# A minibinder against an NmrA-like domain from Rhizoctonia solani

The starting design, a 74-residue minibinder, laid its first helix across a hydrophobic face of an NmrA-like domain-containing protein from Rhizoctonia solani. All structures and binding effects described here were computed, and none was measured.

Target sequence: MSTKTVALAGANGYVGKAFAKEFLQQGLDLRILTRGESINSAPLQEFKSKGASLHAISYDDEASIVKALQGVDVVVSTVAGTALVSAQVPLIKAAKAAA

Starting binder: DKSKAELEIALIPSKVLKRKGLGKNLSIEIIDIEDVKDNEELVKKYKKLSSGLVVFIINIKNGKITPIIVKFNN

Co-folded model of the target and the binder:
């Protein structure tokens, strides 16, 4: 049985919560990428209780992101535009390295 | 076929964004897949986005990046 794996960054945000809920409802293998200080937040713990896995990453540590992306089919990033350089660019670089 | 399944997954974010309760306050622009070949150009274009977000969908297997611009209607 081939289940597709989606990594989601920004799951605590307004849009990201909606994506996380839908990915779980669709039966996908959901990996939530989050900074370590956010991992115990109530929304992420609720997603974990519903089947998501939580993966701590550092946007200053490409290897931490690449490790979290092993076996991932699709990455979805919903971080704010003000974090484009600090988060989105590292995610894109890590996704290319994980391929 | 993995490419078909990955395409179906890539459509989920746009479907969620257009959902009536969520999409009521949003304006959505989907960037053509061909326009994402130059990540540095994409970053320059969206660097000044101050009132919204860019959703990136990244296909790991082929490296394709699909940006979706989300603006809040105020």
């Amino acid at each position: 049985m081939s289940t597709k794996t989606v990594a989601l960054a920004g799951a605590n945000g307004y849009v990201g919560k909606a994506f996380a809920k839908e990915f779980l409802q669709q039966g996908l293998d959901l990996r939530i990428l989050t900074r370590g200080e956010s991992i115990n937040s109530a929304p992420l713990q609720e997603f974990k209780s519903k089947g998501a896995s939580l993966h701590a990453i550092s946007y200053d540590d490409e290897a931490s992101i690449v490790k979290a992306l092993q076996g991932v089919d699709v990455v979805v990033s919903t971080v704010a535009g003000t974090a484009l350089v600090s988060a989105q660019v590292p995610l894109i670089k890590a996704a290319k390295a994980a391929a | 076929d993995k490419s078909k399944a990955e395409l179906e997954i890539a459509l989920i974010p746009s479907k969620v964004l257009k959902r009536k309760g969520l999409g009521k306050n949003l304006s959505i622009e989907i960037i053509d897949i061909e326009d994402v070949k130059d990540n540095e150009e994409l970053v320059k274009k969206y660097k000044k986005l101050s009132s919204g977000l860019v959703v990136f969908i990244i296909n790991i297997k082929n490296g394709k990046i699909t940006p979706i611009i989300v603006k809040f209607n105020n």

That helix covered the target's Phe19 and Phe23. The binder's second strand and the following loop formed backbone hydrogen bonds with target Ser77, Val75 and Asp73, while its second helix met target Leu84 and Val89. Each candidate was compared with the parent sequence, the best design up to that point. Swaps always refer to the binder.

## 1. P13V and L17N

In the first helix, Pro13 rested against target Phe19 and Val76, and Leu17 against target Val15 and Phe19. The calculation disfavored the candidate. Neither replacement kept a steady contact, suggesting that lost hydrophobic cover was costly.

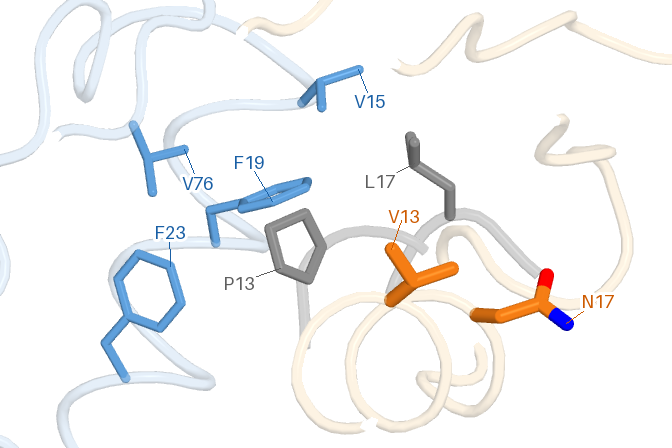
P13V and L17N near target Val15, Phe19, Phe23 and Val76, with old side chains gray, new ones orange and target residues blue. Each close-up shows one of several predicted models, with close polar atoms joined by dashes; some don't hold up in repeat predictions, and the text doesn't count them.

## 2. P13S and G63K

Pro13 lay on target Phe19 and Val76, while Gly63, in the third strand, had no lasting partner. Predicted affinity increased, and both swaps entered the parent sequence. Ser13 still met target Phe19, and Lys63 reached target Lys96. Removing a helical proline or adding that contact may have helped.

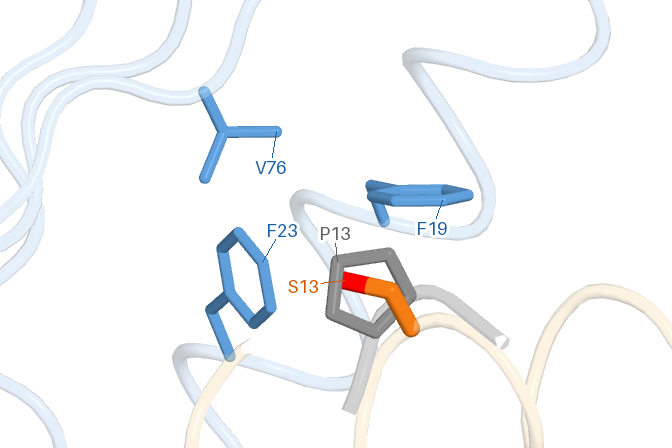
P13S beside target Phe19, Phe23 and Val76.

## 3. I60Y and K63W

The loop residue Ile60 nestled among target Val72, Val75, Ala95 and their neighbors, and Lys63 touched target Lys96. The swaps were predicted to destabilize the complex greatly. No reliable binding geometry emerged, so crowding by the aromatic rings remained only a possibility.

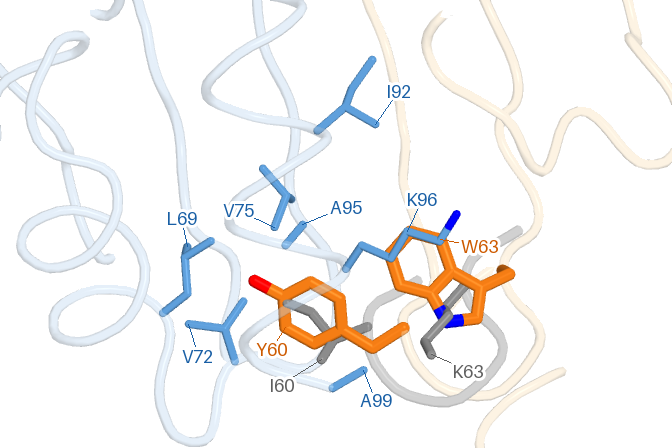
I60Y and K63W near target Val72, Val75, Ala95 and Lys96.

## 4. E34K and N39D

Glu34, in a loop, had no steady partner; Asn39, in the second helix, hydrogen-bonded to target Lys96. The calculation strongly favored this candidate, which became the parent sequence. Asp39 formed a salt bridge with target Lys96 and touched target Ile92 and Lys93, while Lys34 stayed unengaged. Charge complementarity was a plausible cause, although the swaps were not tested separately.

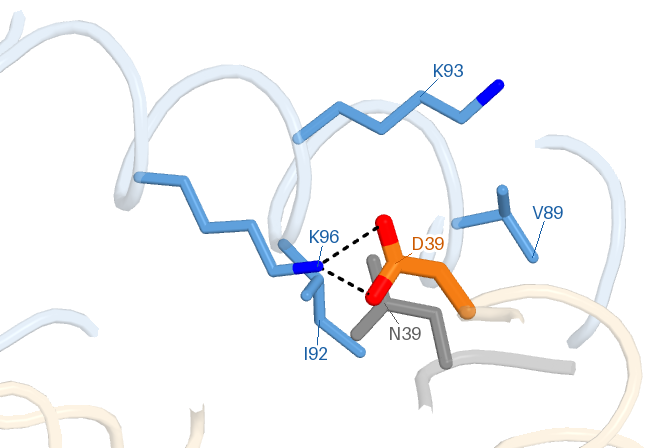
N39D beside target Val89, Ile92, Lys93 and Lys96.

## 5. R19W and L42T

Arg19 of the first helix made a salt bridge with target Glu22, and Leu42 of the second grazed target Ile92. Predicted affinity decreased sharply. Neither new residue held a contact, so the candidate probably suffered from losing a charge pair, a hydrophobic surface or both.

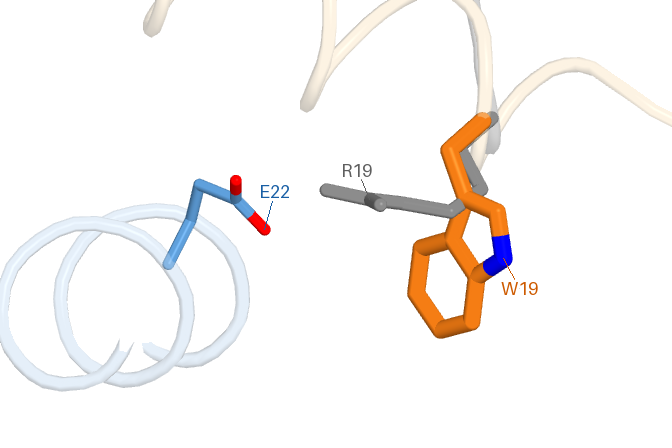
R19W beside target Glu22.

## 6. N59R and I60Y

Asn59, on the second strand, brushed target Asp73; Ile60 bonded to its backbone and met target Leu69, Val72, Val75 and Ala99. The pair was heavily disfavored by the calculation. Again the binder could not be placed reliably, casting suspicion on the recurring tyrosine.

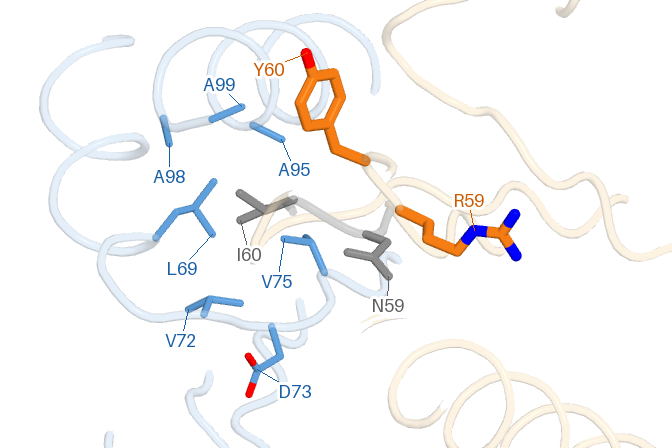
I60Y and N59R near target Val72, Asp73, Val75 and Ala95.

## 7. L11E and K20L

In the first helix, Leu11 had no regular partner, whereas Lys20 hydrogen-bonded to target Tyr14 and touched target Ala18. Predicted affinity decreased steeply. Leu20 lay against target Tyr14, Val15 and Ala18, but the added hydrophobic contact apparently could not offset the lost hydrogen bond or the unengaged Glu11.

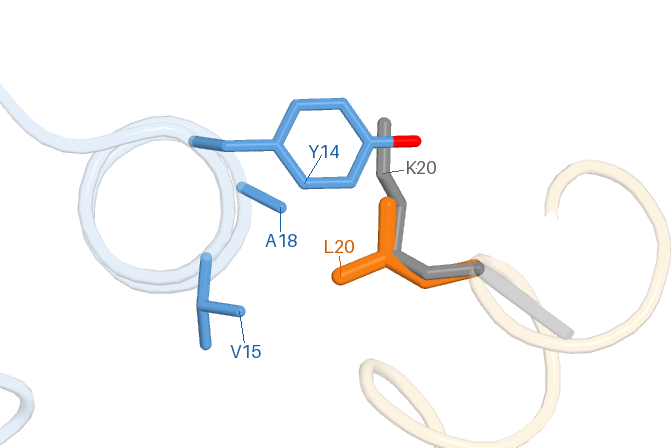
K20L beside target Tyr14, Val15 and Ala18.

## 8. V16Y and V43M

Val16, in the first helix, sat against target Ala18, Phe19 and Glu22; Val43, in the second, against target Leu84, Val85, Gln88 and Val89. A large destabilization was predicted. Tyr16 lost steady contact, and Met43 kept only target Val85 and Val89. The larger side chains probably fitted poorly.

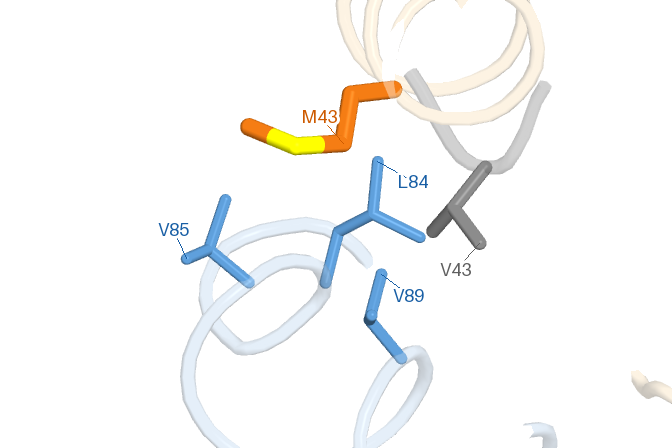
V43M near target Leu84, Val85 and Val89, with the old binder laid onto the new pose.

## 9. V16A and V55A

Val16 and the second strand's Val55 both touched target Phe19, with Val55 also reaching target Thr78. The calculation strongly disfavored the swaps. Ala16 kept the same neighbors, but Ala55 lost target Thr78. The smaller side chains likely left the phenylalanine less snugly covered.

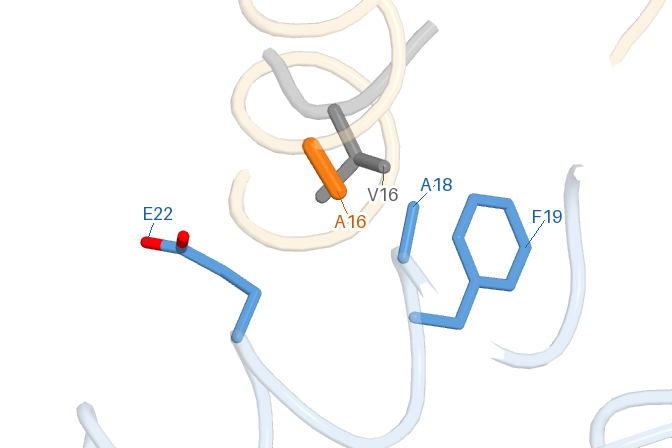
V16A beside target Ala18, Phe19 and Glu22.

## 10. N59D and I60P

Asn59 skirted target Asp73, and Ile60 combined a backbone bond to it with hydrophobic contacts. Predicted affinity decreased markedly. Pro60 touched only target Ala95 and, lacking an amide hydrogen, could not donate a backbone bond. That loss was a likely cause, though Asp59 also put like charges close together.

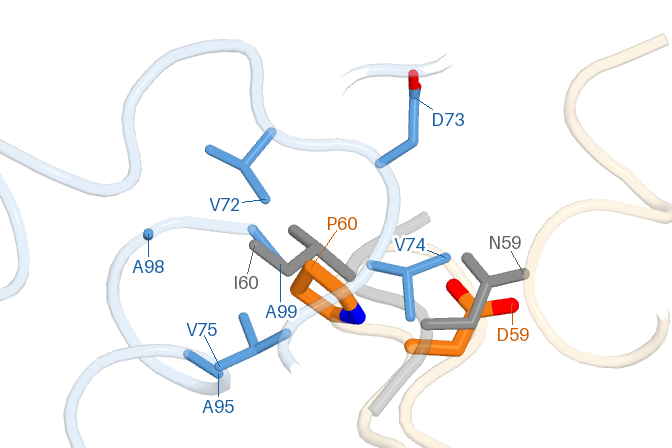
I60P and N59D near target Asp73, Val75 and Ala95.

## 11. E6V and I60V

Glu6, in the first helix, grazed target Val74, while Ile60 reached target Leu69, Val72, Val75 and Ala99. The swaps were predicted to destabilize the complex substantially. Val6 remained peripheral. Val60 kept the backbone bond but touched only target Val72 and Asp73, suggesting that side-chain fit mattered too.

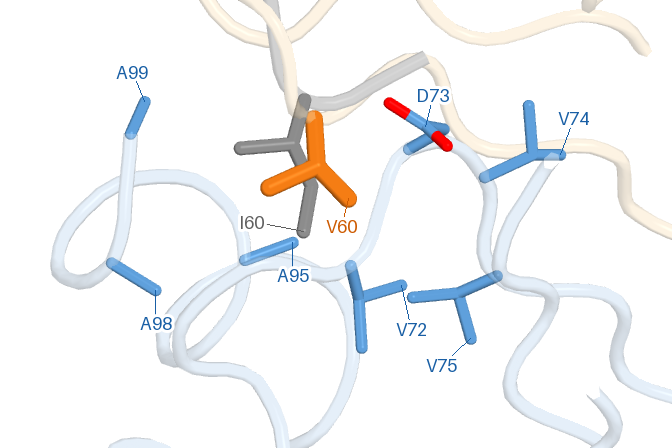
I60V near target Val72, Asp73, Val75 and Ala99.

## 12. L53F and V55I

The loop residue Leu53 lightly touched target Val15, Thr78 and Ala80, and Val55 met target Phe19 and Thr78. The calculation disfavored this candidate. Phe53 settled against target Val15 and Ala80, and Ile55 kept valine's partners. However, binder Val54 lost its backbone hydrogen bond to target Gln88, perhaps because the extra bulk shifted the strand.

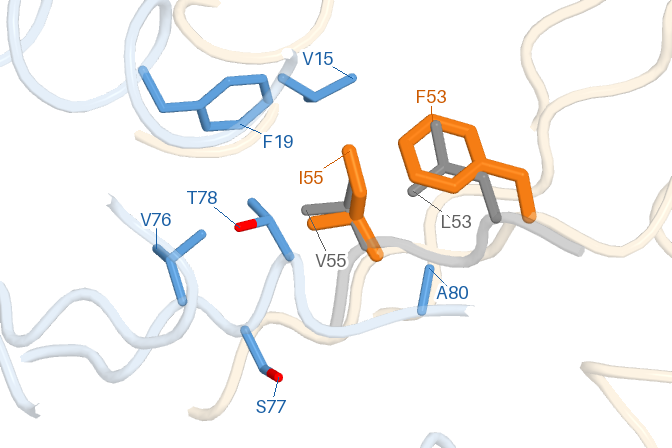
V55I and L53F near target Val15, Phe19, Thr78 and Ala80.

## 13. V43L and I65N

Val43 contacted target Leu84, Val85, Gln88 and Val89; Ile65, on the third strand, brushed target Ile92. A large decrease in affinity was predicted. Asn65 merely grazed target Ala99. Like methionine earlier, Leu43 lost target Leu84 and Gln88, hinting that this site suited a compact side chain.

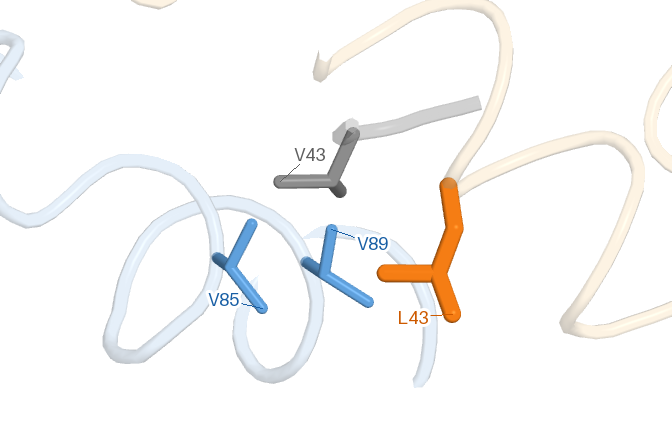
V43L near target Val85 and Val89, with the old binder laid onto the new pose.

## 14. S14A and L42F

Ser14, in the first helix, had no steady partner, and Leu42 only just reached target Ile92. The swaps were predicted to stabilize the complex and joined the parent sequence. Phe42 rested on target Ile92, and binder Asp39 gained a salt bridge with target Lys93. Ala14 made no lasting contact but may have contributed through its helix preference.

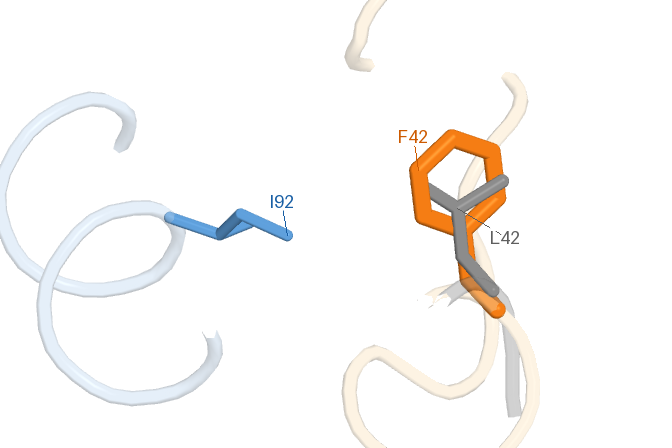
L42F beside target Ile92.

## 15. S13E and F56M

Ser13 touched target Phe19; Phe56, on the second strand, bonded to the backbone of target Ser77 and leaned on target Gln88. Predicted affinity decreased greatly. Both replacements retained these contacts, which therefore did not explain the result.

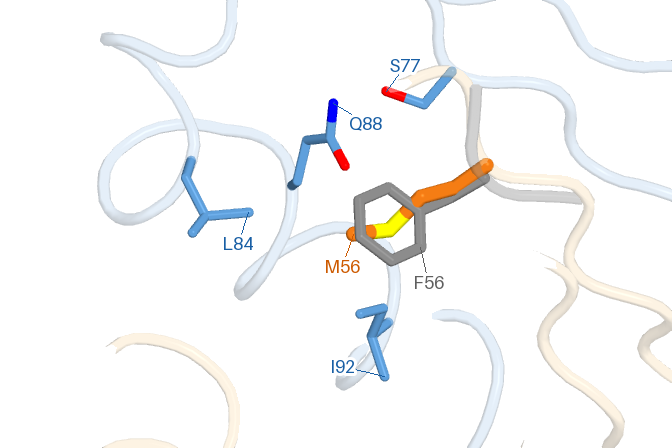
F56M near target Ser77, Leu84, Gln88 and Ile92.

## 16. I60M and K61G

Ile60 lay against target Val72, Asp73, Val75 and Ala95, and neighboring Lys61 formed a salt bridge with target Asp73. The calculation strongly disfavored the pair. Met60 additionally reached target Ala98 and Ala99, but both Gly61 and binder Lys2 lacked the former salt bridges to target Asp73. Lost charge pairing and a looser loop were plausible causes.

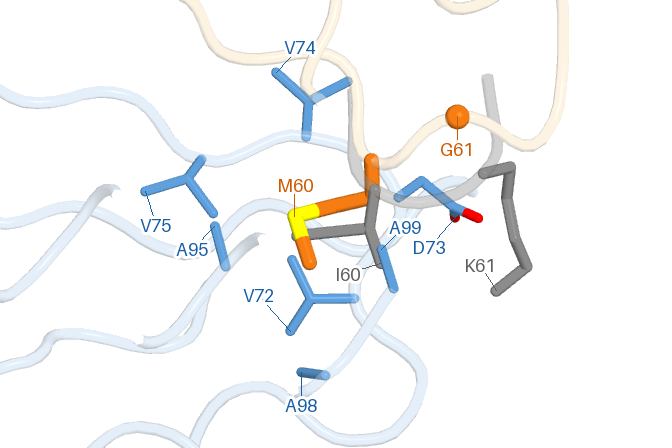
I60M and K61G near target Asp73, Val75, Ala98 and Ala99.

## 17. I9V and V55Y

Ile9, in the first helix, touched target Val6, Phe23 and Val74, while Val55 met target Phe19 and Thr78. The complex was predicted to be much less stable. Val9 lost target Val6, and Tyr55 traded target Phe19 for Val15. Either change could have loosened the hydrophobic fit.

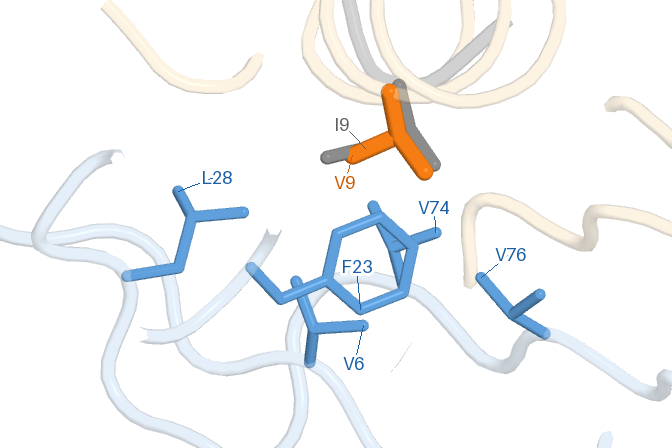
I9V near target Val6, Phe23 and Val74.

## 18. G52I and K61Y

Gly52, in a loop, shared a backbone hydrogen bond with target Gly81, and Lys61 paired with target Asp73. Predicted affinity decreased. Ile52 lost contact, possibly because the loop needed glycine's conformational freedom, and Tyr61 only brushed the aspartate.

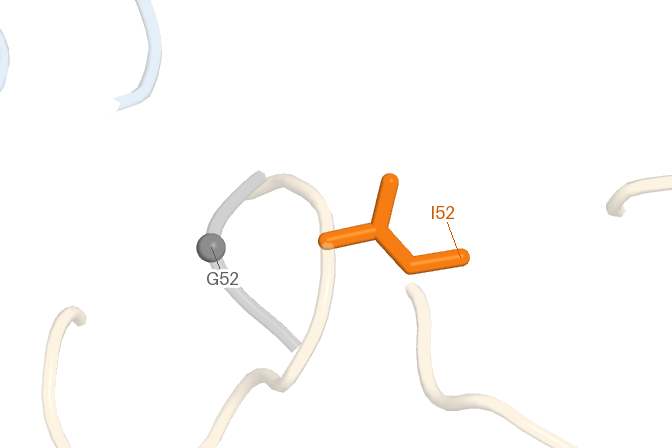
G52I, with no target residue close enough to be drawn.

## The final design

Candidate 14 was the best overall, carrying P13S, S14A, E34K, N39D, L42F and G63K. The calculation favored it strongly over the start and modelled its interface confidently.

Final binder: DKSKAELEIALISAKVLKRKGLGKNLSIEIIDIKDVKDDEEFVKKYKKLSSGLVVFIINIKNKKITPIIVKFNN

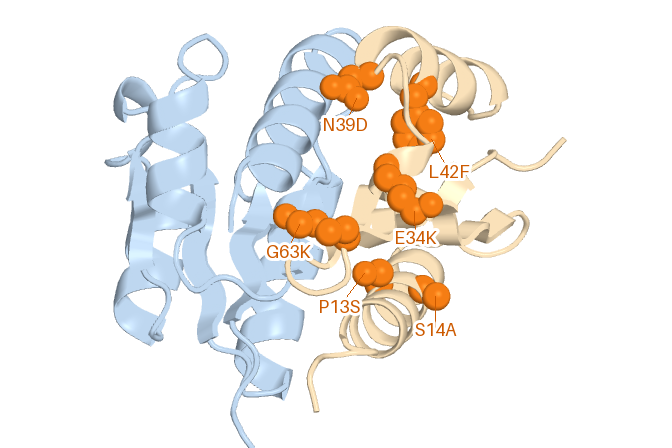
The whole final complex, with the target pale blue, the binder pale orange and side chains that differ from the start as orange spheres.

## What this target wants from a binder

Because swaps came in pairs, preferences at single positions remained inferences. The predictions favored a binder strand and its flanking loops bonded to the backbone of target Asp73, Val75, Ser77 and Gly81, with glycine at binder position 52 and isoleucine at 60. They favored closely fitted aliphatic side chains, binder Ile9, Val16, Leu17 and Val55, over the face around target Phe19 and Phe23, with a small serine at 13. Along the target's opposite helical face, they favored compact binder Val43 near target Val85 and Val89, and aromatic binder Phe42 on target Ile92.

At the rim, the predictions favored complementary polar groups: binder Asp39 facing target Lys93 and Lys96, binder Arg19 facing target Glu22, binder Lys2 and Lys61 facing target Asp73, and binder Lys20 near target Tyr14. They argued against removing those polar partners, resizing the binder's valines at 16, 43 and 55, or replacing its Ile60, particularly with tyrosine or proline.